Scientist: What surface does this minibinder cover on its target, a Maf-like protein?

The target sequence is: MKIFVCTSRYLYHTAEPIIEELERCGHEITVPNNYDDAGRENRIKAEQANDYPAWKAEMFRKQSAKVAANDAILVLNFEKEGKPNYIGGATFLEIFKAWELGKKIYFYNPIPDGILRDELLGMNPVILNGNLKAVG

The starting binder is: SPRRPMSPESARDALRVFLREVGDDEDALHRVALFFRKRGVSVRPLAPALLRSPTAAELRAALEELAQ

The predicted pose of the binder on its target:
């Protein structure tokens, strides 16, 4: 199937081995905006602060288009800085877009505790617990 | 020109040195892994530990295997 892999830019290093396994299984993979350069957003904020809001809005349009163009999303919710099953703000927006468009939603790891939990329960993701064979 | 007439063994040696220099720098390791996938070279994702917990240290170890 066609899968948009979603994760925080701070977790991009988790994605390549998983993407390779998914491609071996016959899936076609779309990667996040700025996947080639995790630092790009911070440089724009620091050096082009007046342009940053418009740039961020363009990132929202691009990620929404990626959700729409795929059959499913796979959220790579690994630990970030001691926070298990981490989901950031941009990823949360991608999950909501997938739910709104009736796309399949897969999480690699369980739904995180914290402020987003009630909303994520309502979006009803399929939890893989590392079993990539369950995708599809 | 991207042409550098480096022997395969010299390219592997340069990669090994680079991987030691970057340590567990997550962004640097990600960029190396992405470089290899763009060229169709597999990162050892078949190792169950790497797929379950793809930490920077485990990714670096898999990339070092590619450099051998």

Colleague: It covers the target helix carrying Y12, H13, E16, P17, E20 and E23, plus nearby Y35 and F78, a surface mixing rings with acidic side chains. Binder H30, L34, L50 and L51 lie against it, R37 forms salt bridges, and S42 and V43 make hydrogen bonds. All structures and outcomes here are computed predictions about the interface, not measurements.

Scientist: What does L50F do in the binder's third helix?

Colleague: It is predicted to impair binding. Leucine rests against target P17, whereas the mutant cannot be placed reliably. The larger ring may fit poorly, but its contacts are uncertain.

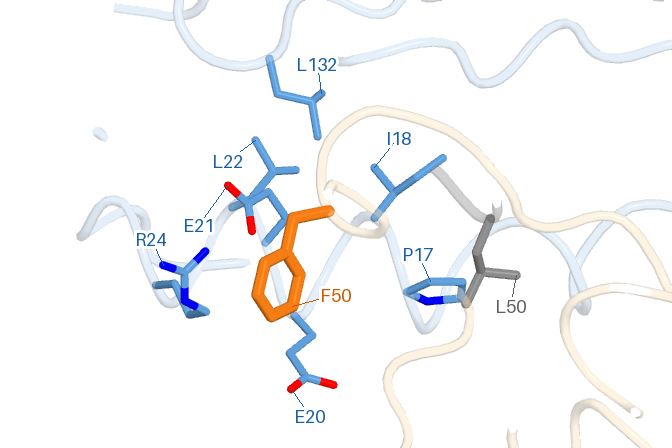
L50F overlaid on the earlier pose near target P17, I18 and E21, with the old side chain gray, the new one orange and target residues blue. Here and below, any dashes link polar atoms that lie close in one sampled model; a bond that most other predictions lack is treated as absent in the text.

Scientist: And R44S, in the same helix?

Colleague: The modelled interaction gets weaker. Arginine has no consistent target contact and the mutant has no dependable placement, so contacts offer no explanation.

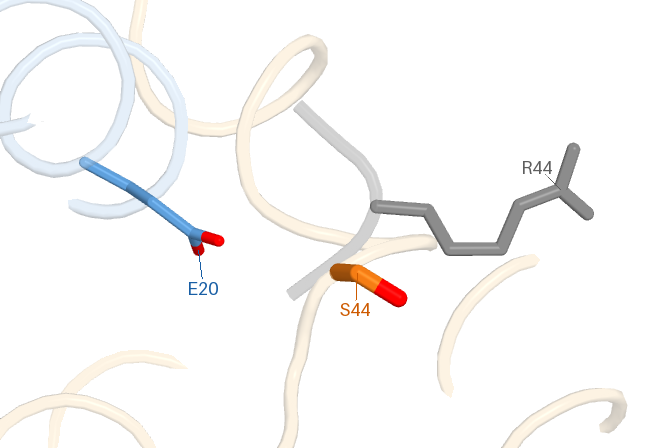
R44S overlaid on the earlier pose, beside target E20.

Scientist: What about L19D in the first helix?

Colleague: It is predicted to improve binding greatly, and this mutant becomes the reference, the design that later replacements build on and are compared with. Neither side chain steadily contacts the target, but the binder shifts. Its R3 gains salt bridges to target E16 and E20, while its E26 and H30 lose contact with target H13, and H30 loses a hydrogen bond to the backbone of target Y12. The benefit is probably indirect, through the new charge pairs.

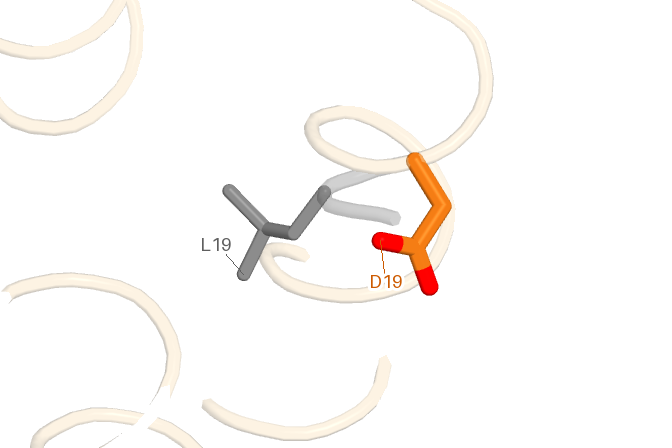
L19D with the old binder overlaid on the new pose and no target residue close enough to draw.

Scientist: How does S42F+A47L fare?

Colleague: The pair is predicted to destabilize the complex severely. In the reference, loop residue S42 hydrogen-bonds to target E20, and A47 in the third helix meets target P17. Phenylalanine cannot make that bond and leucine may crowd the proline, but the mutant's placement is unresolved and neither replacement can be singled out.

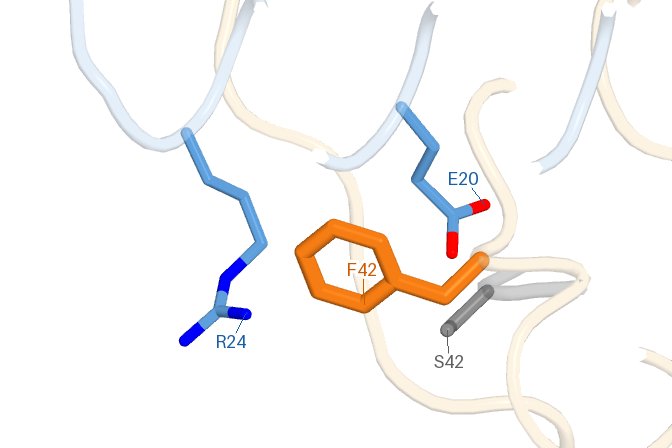
S42F with target E20 and R24.

Scientist: What happens with D25S+R44S?

Colleague: The modelled interaction gets stronger, so both join L19D in the reference. With L19D present, binder R44 sits near target R24; serine removes that like-charge encounter and just grazes target E20. Loop position 25 has no steady contact either way, though binder E26 loses target Y10. Relief of repulsion could explain why R44S fares differently here than in the starting design, but D25S may contribute too.

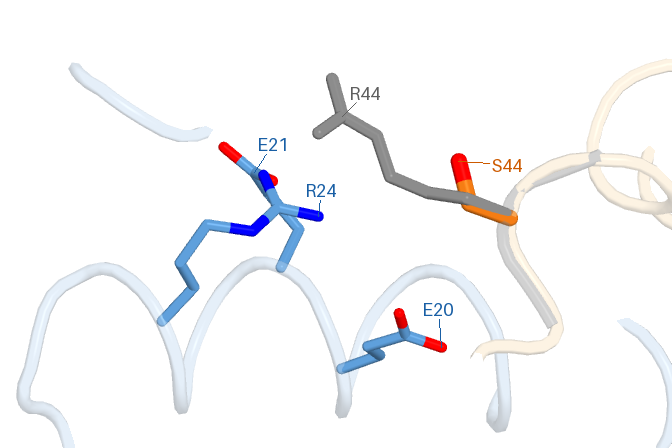
R44S with target E20, E21 and R24.

Scientist: And L50F+S53G?

Colleague: Together they are predicted to be harmful. Phenylalanine still meets target P17, and its backbone gains a hydrogen bond to target H13, but glycine gives up the bond from loop residue S53 to that histidine. Either replacement could be responsible.

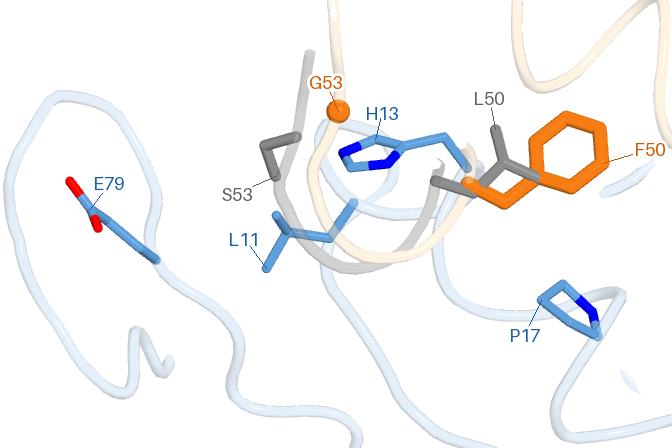
L50F+S53G with target L11, H13, P17 and E79.

Scientist: What does H30W do in the second helix?

Colleague: The modelled interaction gets much weaker. Histidine nestles among target Y12, H13 and Y35. Tryptophan keeps both tyrosines and the hydrogen bond to the Y35 backbone, but trades target H13 for A38, while binder L34 loses target Y35. The bigger ring seems to disturb a close fit.

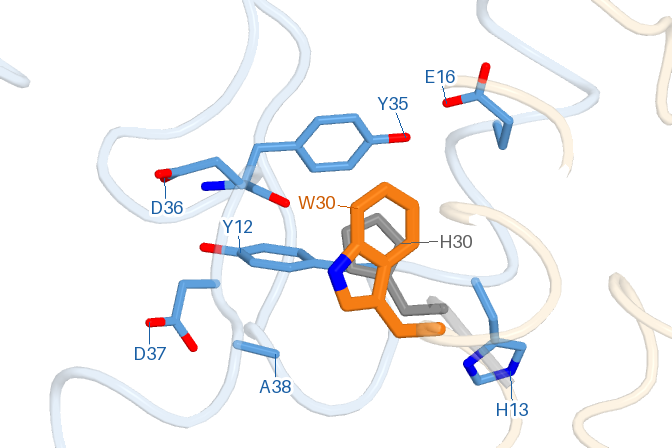
H30W among target Y12, H13, Y35 and A38.

Scientist: How about E9Q+L50F?

Colleague: This mutant is predicted to impair binding. Position 9, in the first helix, has no lasting target contact in either form. Phenylalanine touches target H13 as well as P17, so broader contact need not mean a better fit.

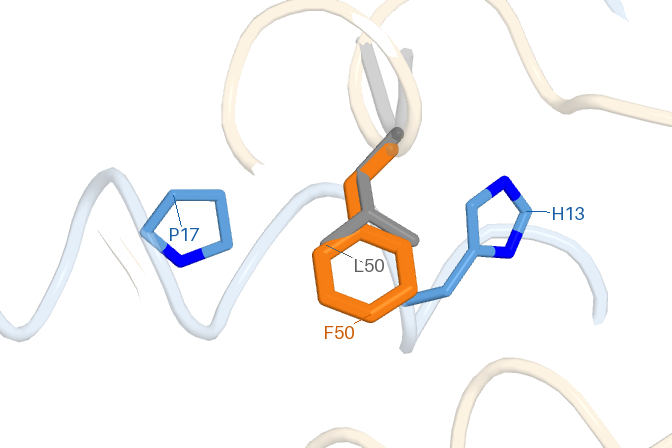
L50F with target H13 and P17.

Scientist: And L50F alone on this reference?

Colleague: It is predicted to destabilize the complex. Both side chains meet target P17, so the contacts leave the cause open, but the preference for leucine holds in both backgrounds. Its branched shape may suit the site better than a flat ring.

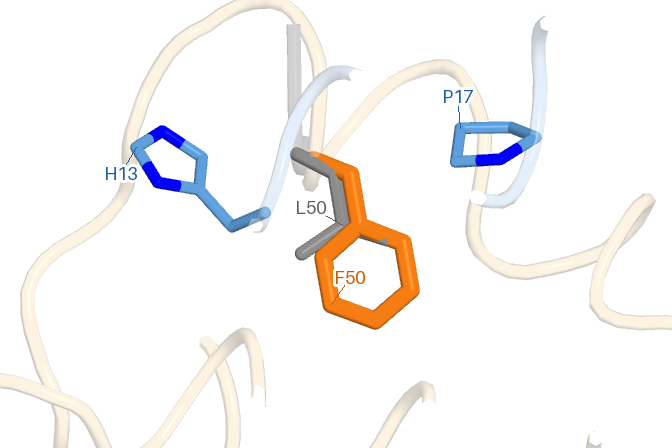
L50F beside target H13 and P17.

Scientist: What comes of S53G+A62V?

Colleague: The pair is predicted to be harmless, with no clear gain, so the reference stays. Position 62, in the fourth helix, makes no steady contact before or after. The serine's hydrogen bond to target H13 disappears, but the backbone of binder L50 bonds there instead and binder L51 reaches target P17, which may compensate.

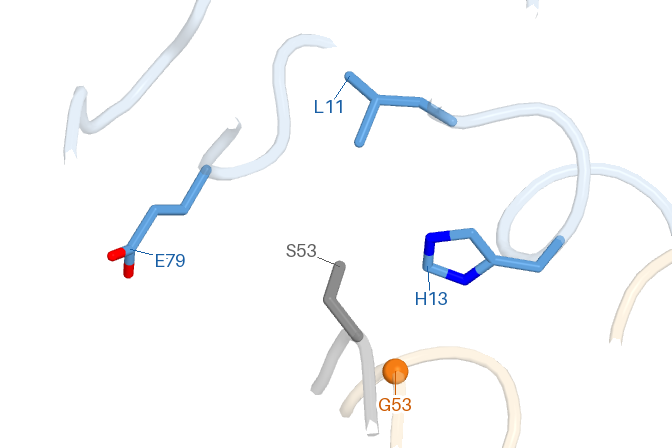
S53G with target L11, H13 and E79.

Scientist: What about R3Y+S44Y?

Colleague: The modelled interaction weakens. Loop residue R3 forms salt bridges with target E16 and E20; tyrosine stays against E20 and hydrogen-bonds to target E23, but carries no charge. Position 44 only brushes E20 either way. The lost salt bridges are a plausible cause, though R3Y is not isolated.

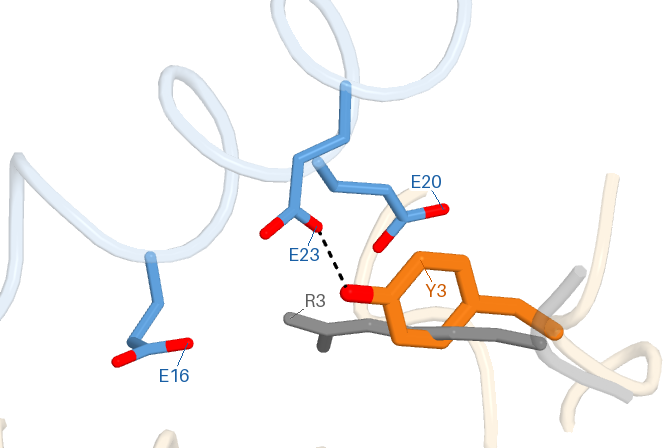
R3Y with target E16, E20 and E23.

Scientist: And R37E+L50Q?

Colleague: That combination is predicted to be very harmful, and no trustworthy arrangement of the complex emerges. R37, in the second helix, pairs with target E16 and E23, which glutamate would be expected to repel. Glutamine also puts a polar group where leucine covers target P17. Both could matter.

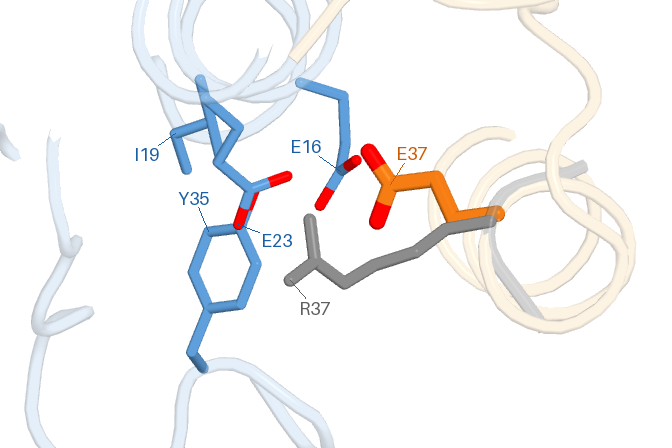
R37E overlaid on the earlier pose, with target E16, I19, E23 and Y35.

Scientist: How does L34A+R37K do, both in the second helix?

Colleague: It is predicted to impair binding sharply. Lysine keeps the salt bridge to target E16 but not to E23. Leucine lies against target E16 and Y35, whereas alanine scarcely reaches E16, and binder H30 loses its bond to the Y35 backbone. New hydrogen bonds to target H13 and E79 apparently do not make up for this. Arginine's reach and leucine's bulk may both count.

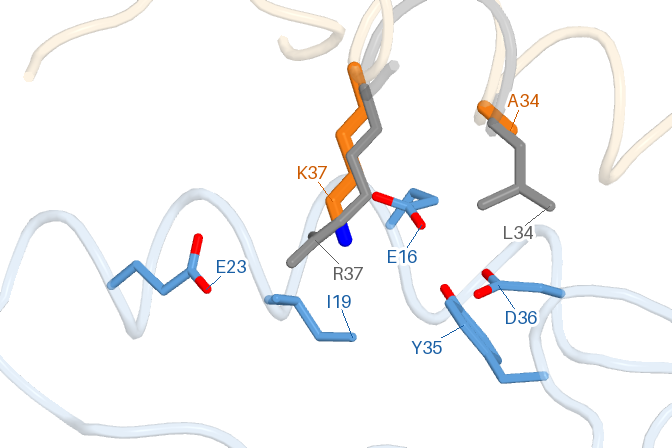
L34A+R37K with target E16, E23, Y35 and D36.

Scientist: What does L29V+V43G give?

Colleague: A weaker modelled interaction. Position 29, in the second helix, still touches target H13. In the loop, glycine keeps the backbone hydrogen bond to target E20 but loses valine's contacts with target E16 and P17. Binder D27 also approaches the like-charged target D37. Lost packing and added repulsion are both plausible costs.

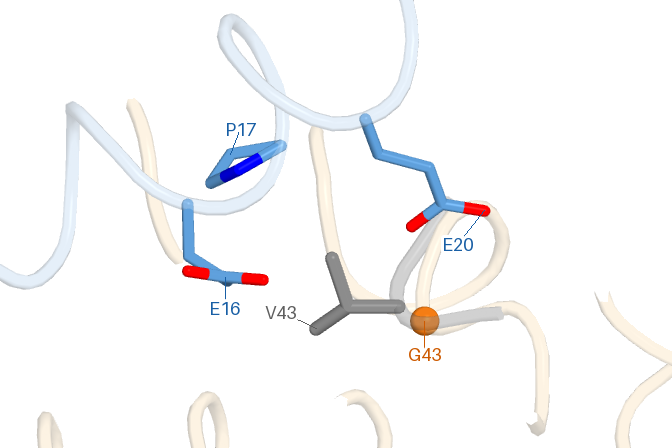
V43G with target E16, P17 and E20.

Scientist: And S42N+S44H?

Colleague: These are predicted to destabilize the complex greatly. Asparagine touches target E20 without making serine's hydrogen bond, while position 44 goes from a glancing contact to a backbone bond with that glutamate. The short hydroxyl at 42 may offer better geometry, although the histidine's effect cannot be separated.

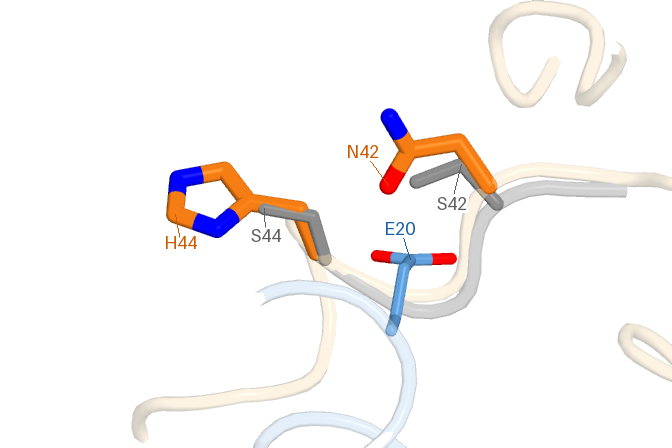
S42N+S44H with target E20.

Scientist: What about A49P in the third helix?

Colleague: The modelled interaction gets far weaker. Neither residue holds a target contact, and the binder even gains contacts elsewhere, so these do not explain it. Proline lacks the amide hydrogen used in helical bonding and may distort the segment presenting binder L50 and L51.

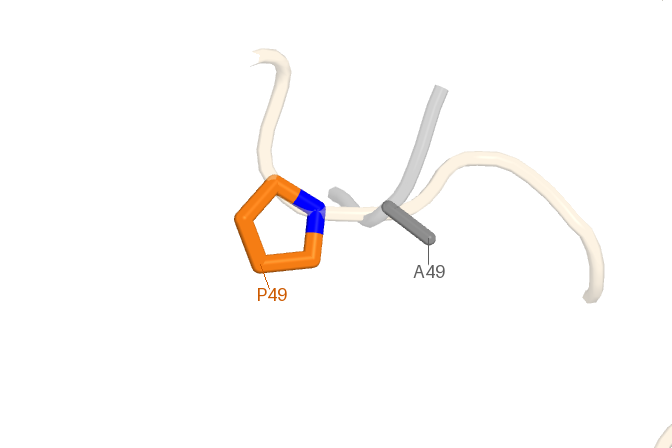
A49P, with no target residue close enough to draw.

Scientist: How does S42K+V43N turn out?

Colleague: It is predicted to be highly harmful, and the binder's position becomes uncertain. In the reference, this loop holds target E20 through the S42 side chain and V43 backbone, with valine against target E16 and P17. Replacing both the small hydroxyl and the nonpolar branch probably disrupts that arrangement, even though lysine's charge complements the surface.

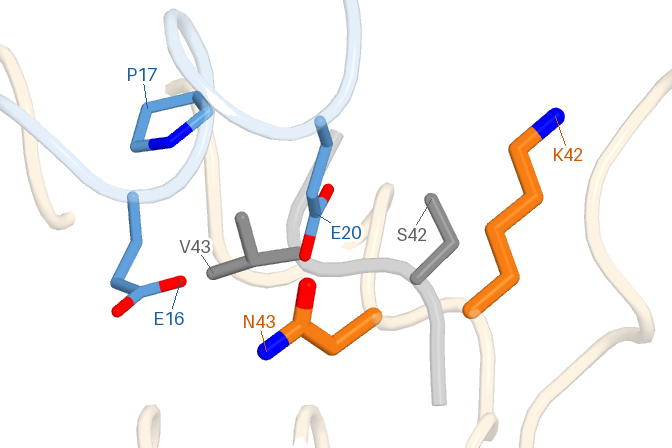
S42K+V43N with target E16, P17 and E20.

Scientist: And L50T+L51E in the third helix?

Colleague: They are predicted to impair binding severely. The leucines cover target P17, T14, I18 and F78 between them. Threonine only skims F78, while glutamate lies against target N109 and makes a backbone-to-backbone bond with target E79. The polar pair appears to abandon a largely hydrophobic patch.

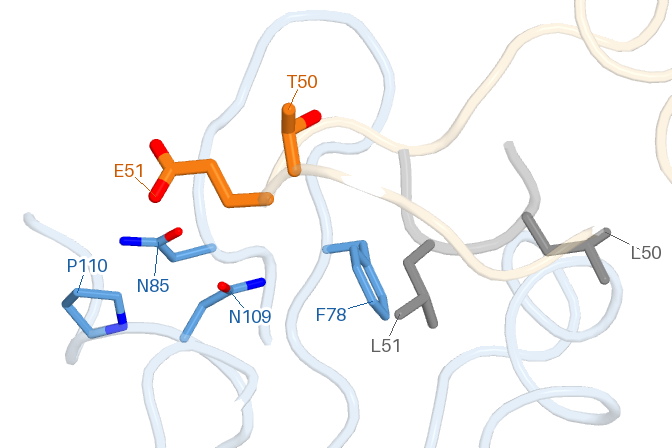
L50T+L51E with the old binder overlaid on the new pose, near target F78, N85, N109 and P110.

Scientist: What does A33L do in the second helix?

Colleague: The modelled interaction gets weaker. Alanine sits against target E16; leucine keeps that contact and adds target H13, but binder D27 comes near target D37. The extra bulk may nudge the helix and bring those negative charges together.

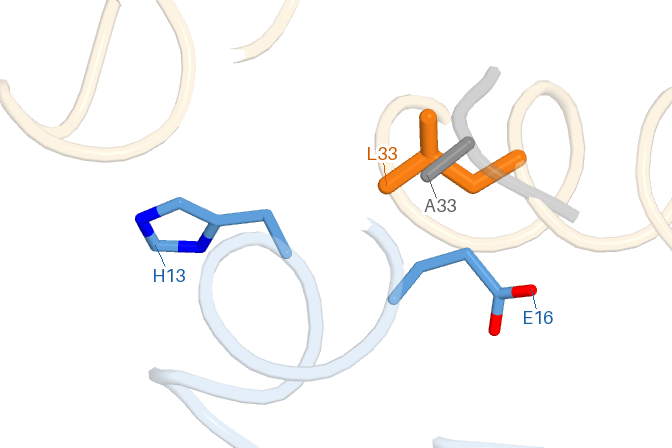
A33L with target H13 and E16.

Scientist: Which design comes out best overall?

Colleague: L19D+D25S+R44S, which has a confidently modelled interface and is predicted to bind far better than the start. Its sequence is: SPRRPMSPESARDALRVFDREVGDSEDALHRVALFFRKRGVSVSPLAPALLRSPTAAELRAALEELAQ

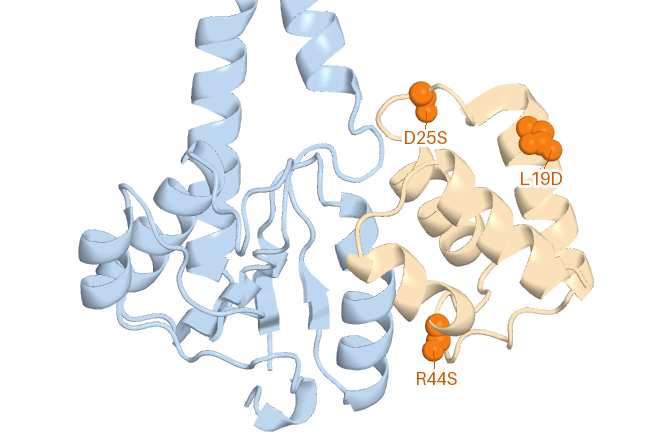
The whole final complex, with the target pale blue, the binder pale orange and side chains that differ from the start as orange spheres.

Scientist: So what does this target want from a binder?

Colleague: The predictions favor arginines at binder positions 3 and 37, facing target E16, E20 and E23, and a loop with a small hydroxyl at 42 and valine at 43 to hold target E20. They favor histidine at 30 and leucine at 34 against target Y35, a small alanine at 33, and leucines at 50 and 51 over target P17, I18 and F78. Single replacements support the preferences at 30, 33 and 50; the others are inferred from paired changes and contacts.

Outside the main contacts, they favor aspartate at 19, apparently for the pose it encourages, and serines at 25 and 44 together. They argue against larger rings at 30 and 50, more bulk at 33, proline at 49, a polar pair at 50 and 51, and probably like charges facing each other across the interface.